The target was a phosphoribosyltransferase domain-containing protein from Marinilactibacillus.

Target sequence: MNKCVWCKREIITNFSISQLLTFTKIEPRVVCGTCALKFDTIKLDLCCPKCHRKQLDKSICQDCMNWQKIYPDYPFSHYALYSYDEFGKEWMERFKFTGDIRVAKMVADSLAKVISGYKAIDMIIPIPISKKSFARRGFNQTEILLKTAGVSFIQVLENKSIESNQASKNRRERLETVQPFSIKKEMKPKLCNKNVMIIDDVYTTGRTILFAVECVLAAGARNVKTLSLFR

The binder was a nanobody of 121 residues, starting from this sequence: QVQLVESGGGLVQPGGSLRLSCAASGRTSSSSFINWVRQPPGKGLEWVSGIFLHSGTTTYADSVEGRFTIIRDNDKKMVYLQMTSLKTEDTAVYYCAKGYNGGNIGTLTYEGQGTQVTVSS

Folding the sequences together gives this model.
């Protein structure tokens, strides 16, 4: 009766004789082996060490060198699980826009495992969804990922930018950037001297996540780590 | 090395206004977040306000919010603190500092002599 959440084919589970004879707890699989292998796991020796951009070596990429000029006194470090390739885009389309939230189970265990590897994180903060995106989609995709992974989080940020659709800005305004996030007023004292992790679904240029980092640092956080599913 | 130099302090009556200046000498790109901190007479340092030079994102201590405005001028390599509705408890030496406040005033770097603000009848 188990079908893969992605391809819908029946999952055939082979048990060892040891598993059958011991009455060991048998966890049902929700992703077939073929679909599980479609994610392009980022190799740490073949990516930018600062943002996990996939590349042929471990050099710092040009985008990160540019961000280091803007934030010279912040030791920026971003972790991404998977490369944002054709499958990653297809998965994201099905998850975010078709609304098949069950596909979150394909990455939930990996996400939880990576997060559990971080020591001394006091708060996990998802990037907030804009009002326009929520009206279209009906859910915050990053919250669904965290819930499916069994990871506790707190919504600290809100998206208040009237001009959050930066792709529509003309070429004169590309050099001007408006902060799209604010800290919920009641949450500001809770950030003081805390180690926090900010989580988003996709890291592209880093602009969105660095704006969230600014808000959290300005509110008094001690350290900020950032993580995304895709890079 | 960037050195931050404060100016613009003085004596002012309660309810008055004053504008402090912070001049950055050398390379201003060595700091992303500039702060004002103050030391009231006989007390420790307290954080007042901060600004990200790239985005202009600002933050304020509760005691000054609505009365003080932090302003940047990246072309002139200046950061200002516009103070209005001044109170006697605003009397302090004001310093310009770099680094992330984080609720950890000890992580900030102070290089100038500061500028004295005295609010007295």
């Amino acid at each position: 009766m188990n079908k893969c959440v992605w391809c819908k084919r029946e999952i055939i589970t082979n048990f060892s004789i040891s598993q059958l004879l011991t009455f060991t707890k048998i966890e049902p699989r929700v992703v077939c082996g073929t679909c599980a292998l479609k994610f392009d796991t980022i190799k740490l020796d073949l990516c930018c060490p600062k943002c996990h951009r996939k590349q042929l070596d471990k050099s710092i990429c040009q985008d990160c060198m540019n961000w280091q000029k803007i934030y010279p006194d912040y030791p920026f470090s971003h972790y991404a699980l998977y490369s944002y390739d054709e499958f990653g885009k297809e998965w994201m389309e099905r998850f975010k826009f078709t609304g098949d939230i069950r596909v979150a189970k394909m990455v939930a265990d990996s996400l939880a495992k990576v997060i559990s590897g971080y020591k001394a994180i006091d708060m996990i903060i998802p990037i907030p969804i804009s009002k326009k995106s929520f009206a279209r989609r009906g859910f915050n995709q990053t919250e669904i990922l965290l819930k499916t992974a069994g990871v506790s989080f707190i919504q600290v940020l809100e998206n208040k930018s009237i001009e959050s659709n930066q792709a529509s800005k003309n070429r004169r305004e590309r050099l001007e950037t408006v902060q799209p996030f604010s800290i919920k007023k009641e949450m500001k004292p809770k950030l003081c001297n805390k180690n926090v992790m900010i989580i988003d679904d996709v890291y592209t240029t880093g602009r969105t996540i660095l704006f969230a980092v600014e808000c959290v640092l300005a509110a008094g956080a001690r350290n900020v780590k950032t993580l995304s599913l895709f890079r | 090395q960037v050195q931050l130099v404060e100016s613009g302090g003085g004596l002012v009556q309660p309810g008055g206004s004053l504008r402090l200046s912070c001049a950055a000498s050398g390379r201003t790109s060595s700091s992303s977040f500039i702060n004002w901190v103050r030391q009231p007479p006989g007390k420790g340092l307290e954080w007042v306000s901060g600004i990200f030079l790239h985005s202009g994102t600002t933050t304020y201590a509760d005691s000054v919010e609505g009365r003080f405005t932090i302003i940047r001028d990246n072309d002139k390599k200046m950061v200002y603190l516009q103070m209005t509705s001044l109170k006697t408890e605003d009397t302090a030496v004001y310093y310009c500092a770099k680094g992330y406040n984080g609720g950890n005033i000890g992580t900030l770097t102070y290089e100038g002599q500061g500028t004295q603000v005295t609010v007295s009848s």

The site on the target combined helices and loops, with Ile70, Tyr71, Phe211 and Leu217 offering nonpolar surface, and Asp73, Gln179, Lys188 and Glu214 offering hydrogen bonds. Numbering is sequential along each chain and follows no antibody scheme.

Each design replaced binder residues in the baseline, the best sequence up to that point. All structures, gains, losses and ties described here were computational estimates rather than measurements.

## Design 1: positions 52 and 99

The replacements were phenylalanine 52 to tyrosine and glycine 99 to asparagine. Phe52 had rested against target Glu214, Leu217 and Ala218, while Gly99 grazed target Asp73. The model suggested that the pair greatly loosened binding relative to the baseline. No reliable pose emerged; perhaps the added hydroxyl or amide lacked room.

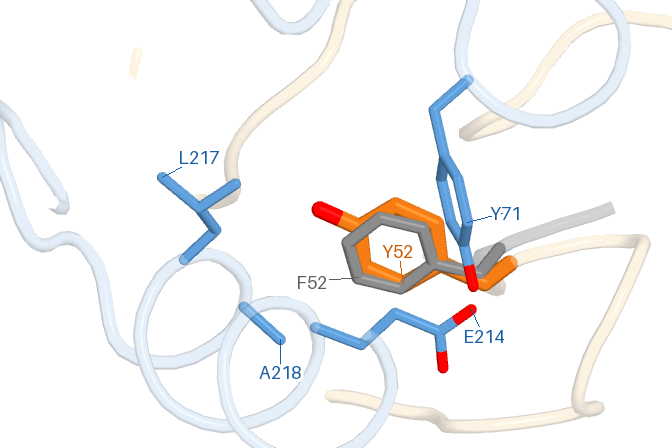
Phenylalanine 52 to tyrosine, with the old side chain gray, the new one orange, and target Tyr71, Glu214, Leu217 and Ala218 blue. These views use one predicted model apiece and draw its polar contacts as dashes; the text follows the consensus of the predictions, so the two can differ.

## Design 2: positions 29 and 58

This design changed serine 29 to tryptophan and threonine 58 to lysine. Ser29 had brushed target Pro72; Thr58 had no lasting contact. Afterward, the binder was predicted to hold on more tightly, and it became the baseline. Neither new residue engaged the target steadily, but binder Phe52 gained target Tyr71, and binder Asn101 reached target Leu217 and the Ala221 backbone, suggesting an indirect benefit.

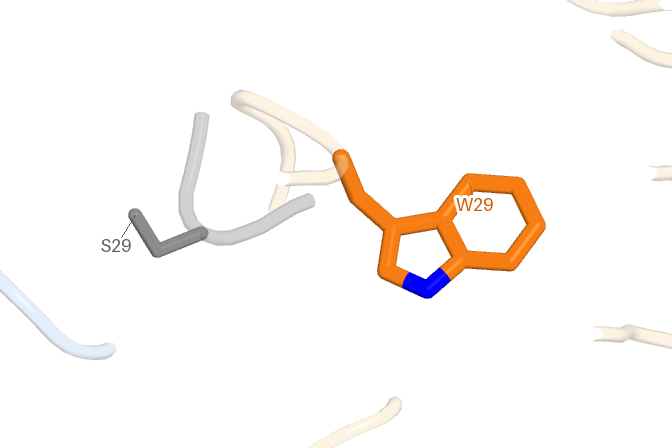
Serine 29 to tryptophan, with the old binder overlaid on the new pose and no target residue near enough to draw.

## Design 3: positions 33 and 100

Next came phenylalanine 33 to leucine and tyrosine 100 to arginine. Phe33 had skimmed target Ala218, while Tyr100 lay against target Asp73, Tyr74, Pro75 and Leu217. On the prediction, I'd call this pair a loser against the baseline. Both new residues made only glancing contacts, so arginine's charge probably could not make up for the ring's packing.

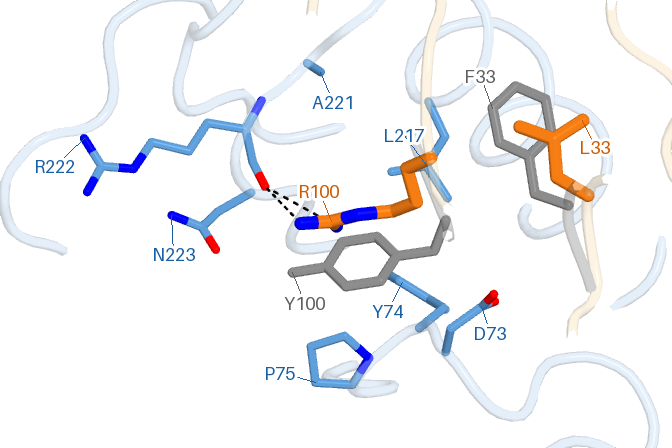
Tyrosine 100 to arginine and phenylalanine 33 to leucine, with target Asp73, Tyr74, Pro75 and Leu217.

## Design 4: positions 32 and 102

Here serine 32 went to lysine and glycine 102 to serine. Ser32 had contacted target Tyr71 and hydrogen-bonded to Asp73; Gly102 shared a backbone hydrogen bond with target Leu217. According to the prediction, the binder became far worse at holding the target. Lys32 only grazed target Ile70 and Pro72, while Ser102 met target Arg222. Losing hydrogen bonds at both positions probably contributed.

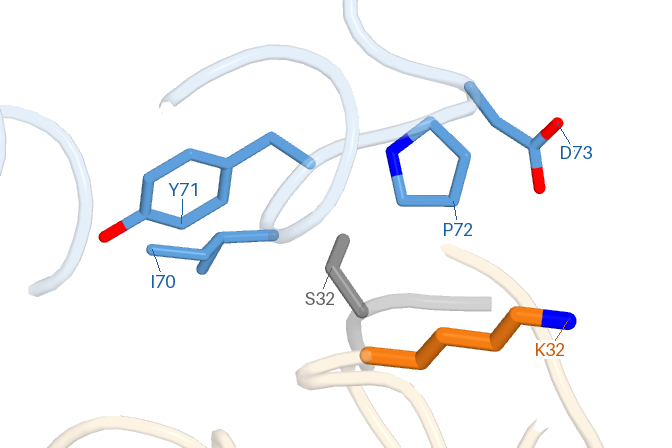
Serine 32 to lysine, beside target Ile70 through Asp73.

## Design 5: position 32

Changing serine 32 to glycine removed the hydroxyl that had bonded to target Asp73. Following this replacement, the modeled complex showed impaired binding. Gly32 formed a backbone hydrogen bond with target Ile70, but neither it nor binder Ser31 still bonded to target Asp73, apparently a poor trade in this baseline.

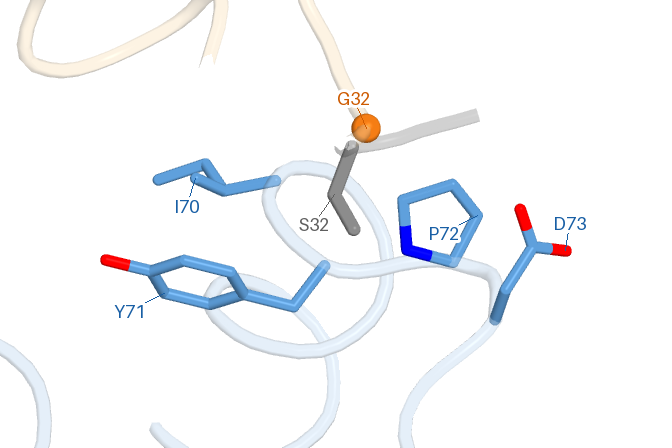
Serine 32 to glycine, beside target Ile70 through Asp73.

## Design 6: positions 31 and 100

This design changed serine 31 to histidine and tyrosine 100 to asparagine. Ser31 had bonded to target Asp73, part of the patch under binder Tyr100. The modeled complex suggested looser binding than the baseline's. His31 merely brushed target Pro72. Asn100 bonded to the target's Asp73 backbone but gave up Tyr74, Pro75 and Leu217, probably being too small to span them.

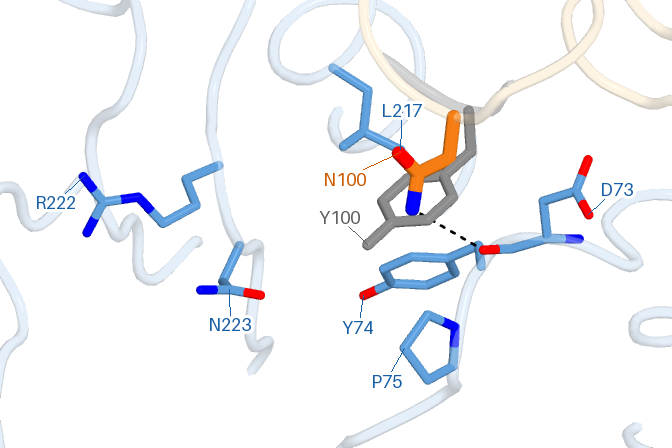
Tyrosine 100 to asparagine, with target Asp73, Tyr74, Pro75 and Leu217.

## Design 7: position 102

The sole replacement was glycine 102 to tyrosine, where the backbone had bonded to target Leu217. Afterward, the binder was expected to hold on about as tightly as the baseline, which was kept. Tyr102 leaned on target Arg222, while binder Asn101 lost target Leu217 and Ala221, so gains and losses may have canceled.

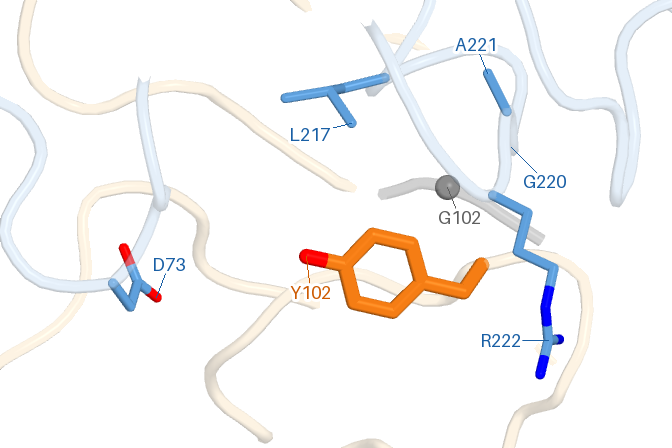
Glycine 102 to tyrosine, with the old binder overlaid on the new pose near target Leu217, Ala221 and Arg222.

## Design 8: positions 32 and 54

Serine 32 went to phenylalanine and histidine 54 to glutamate. Ser32 had engaged target Tyr71 and Asp73, and His54 had rested on target Ile70 and Phe211. I'd call this a heavy loser for predicted binding. The binder had no dependable placement. Crowding by the ring, or repulsion between the new glutamate and target Glu214, could have been responsible.

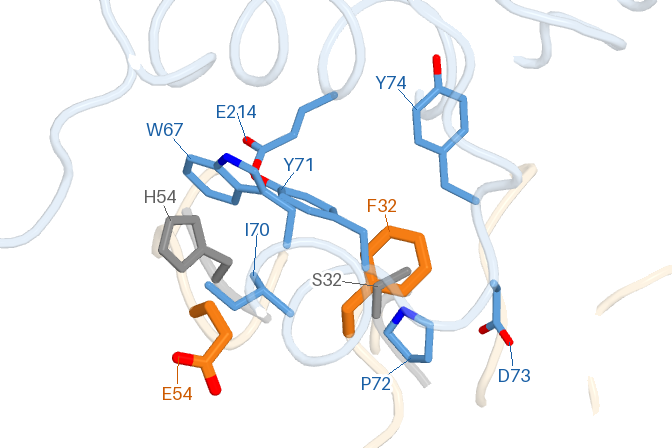
Serine 32 to phenylalanine and histidine 54 to glutamate, with target Ile70, Tyr71, Asp73 and Glu214.

## Design 9: positions 52 and 99

The replacements were phenylalanine 52 to leucine and glycine 99 to proline. Phe52 had bridged target Tyr71, Glu214, Leu217 and Ala218; Gly99 had skimmed target Asp73. According to the prediction, the pair made the binder much worse at holding the target. The pose changed, putting Leu52 against target Asp63, Trp67 and Thr205, and Pro99 against target Ile70. Either ring loss or backbone stiffening might have dislodged the binder.

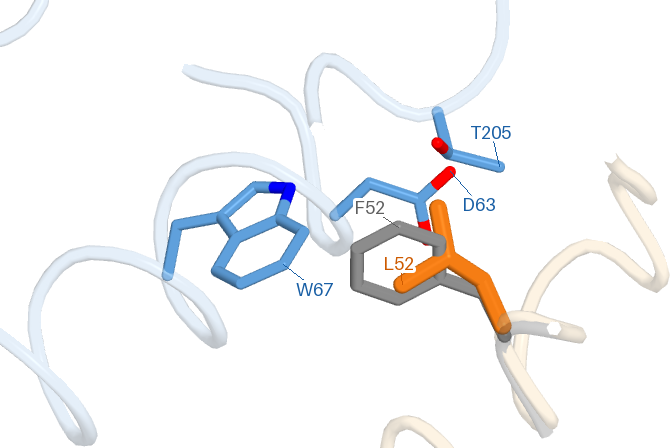
Phenylalanine 52 to leucine, with the old binder overlaid on the new pose near target Asp63, Trp67 and Thr205.

## Design 10: positions 100 and 102

Tyrosine 100 went to tryptophan and glycine 102 to lysine. Both had contacted target Leu217, with Tyr100 also covering target Asp73 through Pro75. Following these replacements, computed binding was impaired. Trp100 kept much of that packing and Lys102 bonded to the target's Ala218 backbone. However, binder Thr59 and Tyr60 lost their hydrogen bonds to target Lys188, a possible cost of accommodating larger residues.

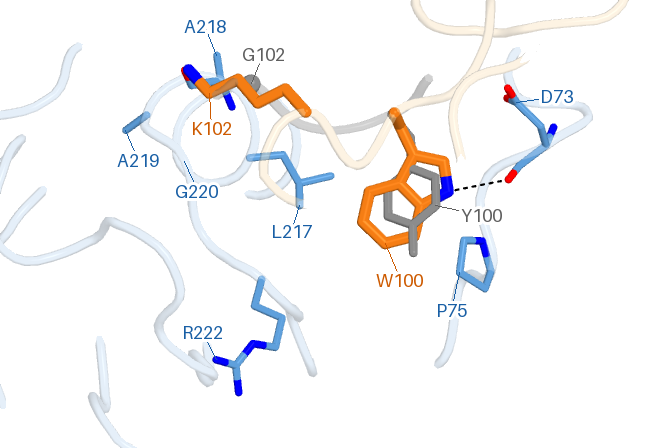
Tyrosine 100 to tryptophan and glycine 102 to lysine, with target Asp73, Pro75, Leu217 and Ala218.

## Design 11: position 102

This design changed glycine 102 to valine, again at the backbone link to target Leu217. The model suggested tighter binding, and valine entered the baseline. Val102 only brushed target Leu217 and Gly220. Binder Tyr100 gained a hydrogen bond to target Asp73, while binder Ser32 lost its bonds to that residue. These contacts did not clearly explain the gain.

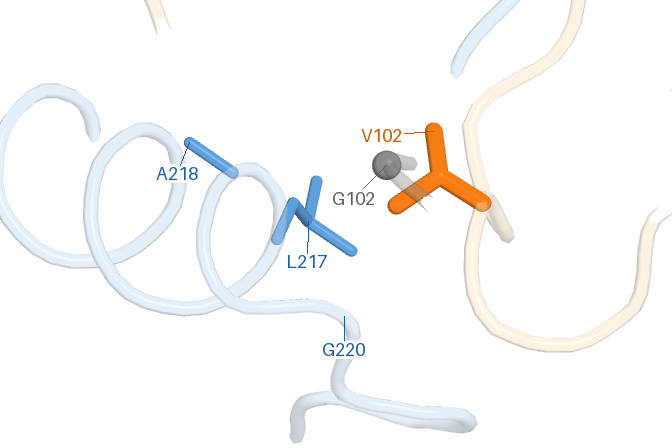
Glycine 102 to valine, with target Leu217, Ala218 and Gly220.

## Design 12: positions 31 and 32

Serine 31 and serine 32 both went to glycine. Ser31 had bonded to target Asp73, while Ser32 now only rested on target Tyr71. After the change, the binder was predicted to hold on more tightly, and both glycines were carried forward. Gly31 grazed target Lys69, Ile70 and Pro72, and Gly32 bonded to the Ile70 backbone. Binder Tyr100 traded target Asp73 for Tyr71 and a bond to the Pro72 backbone. Ser32 may have been cheaper to lose than in design 5, its hydrogen bonds being already gone, though the glycines' effects were not separated.

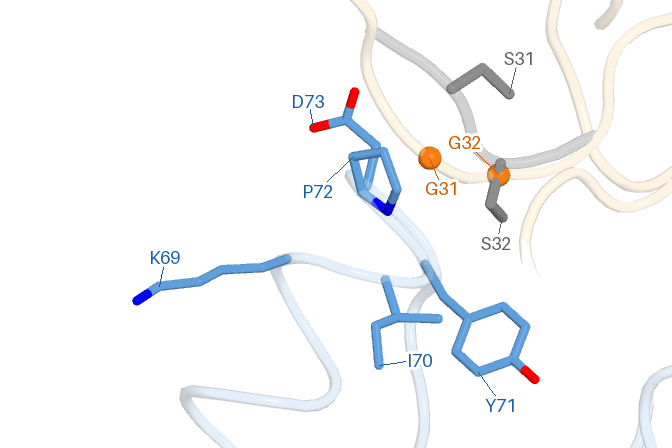
Serine 31 and serine 32 to glycine, beside target Lys69 through Asp73.

## Design 13: positions 100 and 102

Next came tyrosine 100 to isoleucine and valine 102 to tyrosine. Tyr100 had covered target Tyr71, Pro72, Tyr74 and Leu217; Val102 had skimmed target Leu217 and Gly220. I'd call the pair a loser by a wide predicted margin. Ile100 reached only target Asp73 and Tyr74, a loss that Tyr102, against target Leu217 and Arg222, apparently could not offset.

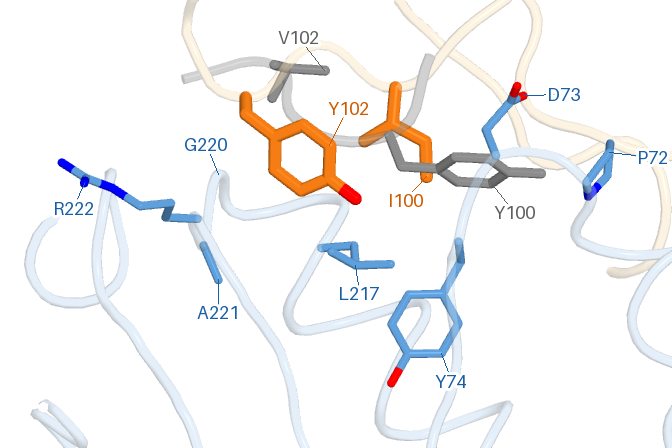
Tyrosine 100 to isoleucine and valine 102 to tyrosine, with target Asp73, Tyr74, Leu217 and Arg222.

## Design 14: position 52

Changing phenylalanine 52 to asparagine removed the ring lying among target Tyr71, Glu214 and Leu217. According to the prediction, this alone made the binder far worse at holding the target. No trustworthy pose remained, suggesting that a small polar amide could not stand in for the broad nonpolar ring.

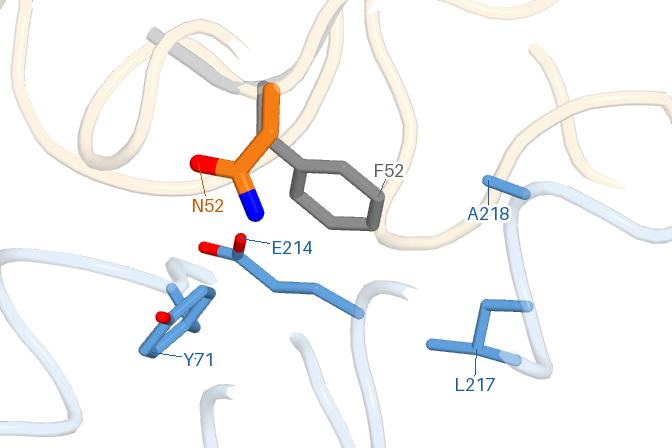
Phenylalanine 52 to asparagine, overlaid on the earlier pose with target Tyr71, Glu214, Leu217 and Ala218.

## Design 15: positions 52 and 54

Phenylalanine 52 and histidine 54 both went to isoleucine. Together they had covered target Ile70, Tyr71, Phe211, Glu214 and Leu217. Following these replacements, predicted binding was severely impaired. The pose was uncertain, but branched side chains plausibly fitted poorly where flat rings had been.

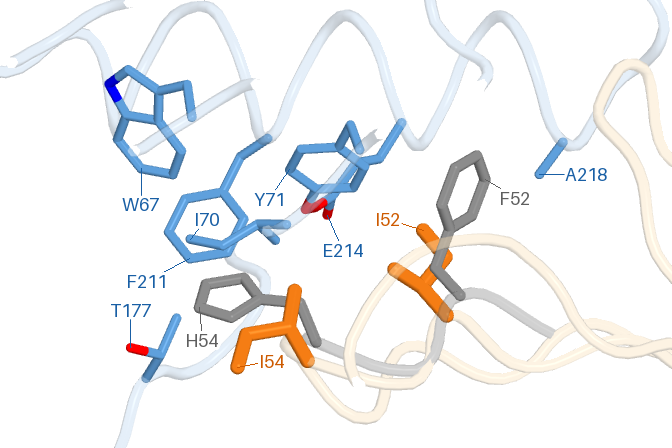
Phenylalanine 52 and histidine 54 to isoleucine, with target Ile70, Tyr71, Phe211 and Glu214.

## Design 16: position 100

This design changed only tyrosine 100 to leucine, at the contact with target Tyr71, Pro72, Tyr74 and Leu217. The modeled complex suggested much looser binding. Leu100 met target Asp73, Tyr74 and Leu217 but lost Tyr71 and the Pro72 hydrogen bond, implying that hydrophobicity alone was insufficient.

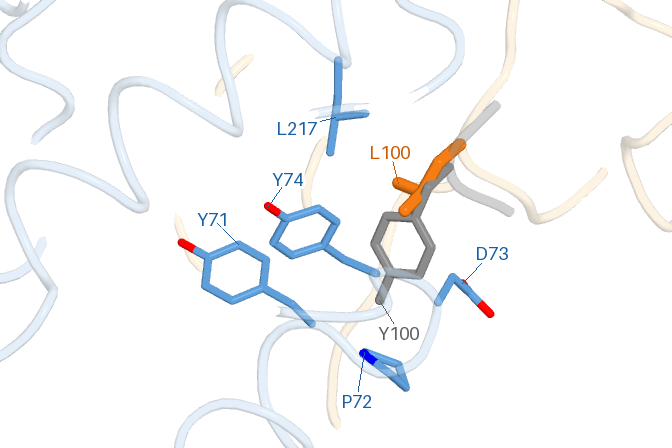
Tyrosine 100 to leucine, with target Tyr71 through Tyr74 and Leu217.

## Design 17: position 55

The replacement was serine 55 to tryptophan. Ser55 had sat against target Phe211 and hydrogen-bonded to Glu214. Afterward, the binder was expected to hold on far more loosely than the baseline. No reliable pose emerged; the bulky indole probably overfilled a space suited to a small hydroxyl.

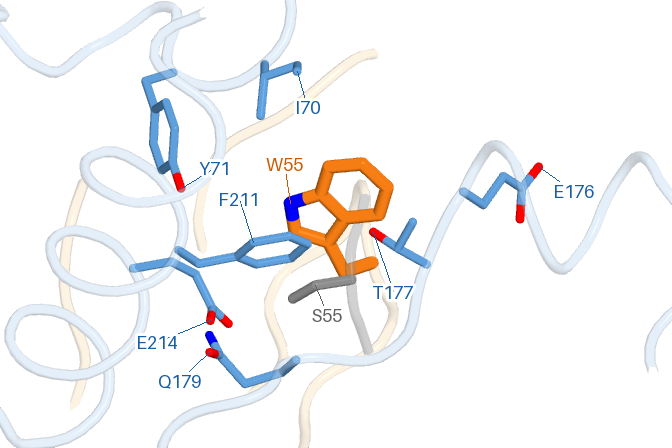
Serine 55 to tryptophan, with target Gln179, Phe211 and Glu214.

## What the predictions favored

Design 12 was best overall, with far better predicted binding than the start and a confidently modeled interface. It carried Trp29, Gly31, Gly32, Lys58 and Val102.

Final sequence: QVQLVESGGGLVQPGGSLRLSCAASGRTWSGGFINWVRQPPGKGLEWVSGIFLHSGTKTYADSVEGRFTIIRDNDKKMVYLQMTSLKTEDTAVYYCAKGYNVGNIGTLTYEGQGTQVTVSS

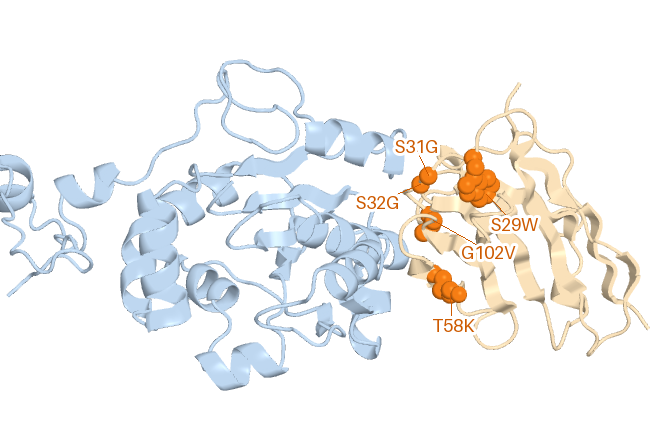
The final complex, with the target pale blue, the binder pale orange and side chains differing from the start as orange spheres.

The predictions favored a binder with phenylalanine at 52 and tyrosine at 100, both against target Tyr71 and Leu217. Nearby, binder His54 covered target Ile70 and Phe211, and a small, polar Ser55 bonded to target Glu214. Binder Thr57 bonded to target Gln179 and Glu214, and binder Thr59 and Tyr60 to target Lys188, though these three positions were never varied.

Valine was preferred at binder position 102 and, with it present, paired glycines at 31 and 32. The predictions argued against bulk at 55, asparagine at 52 and aliphatic residues at 100, and, from paired replacements only, against other substitutes for the three rings or large residues at 32.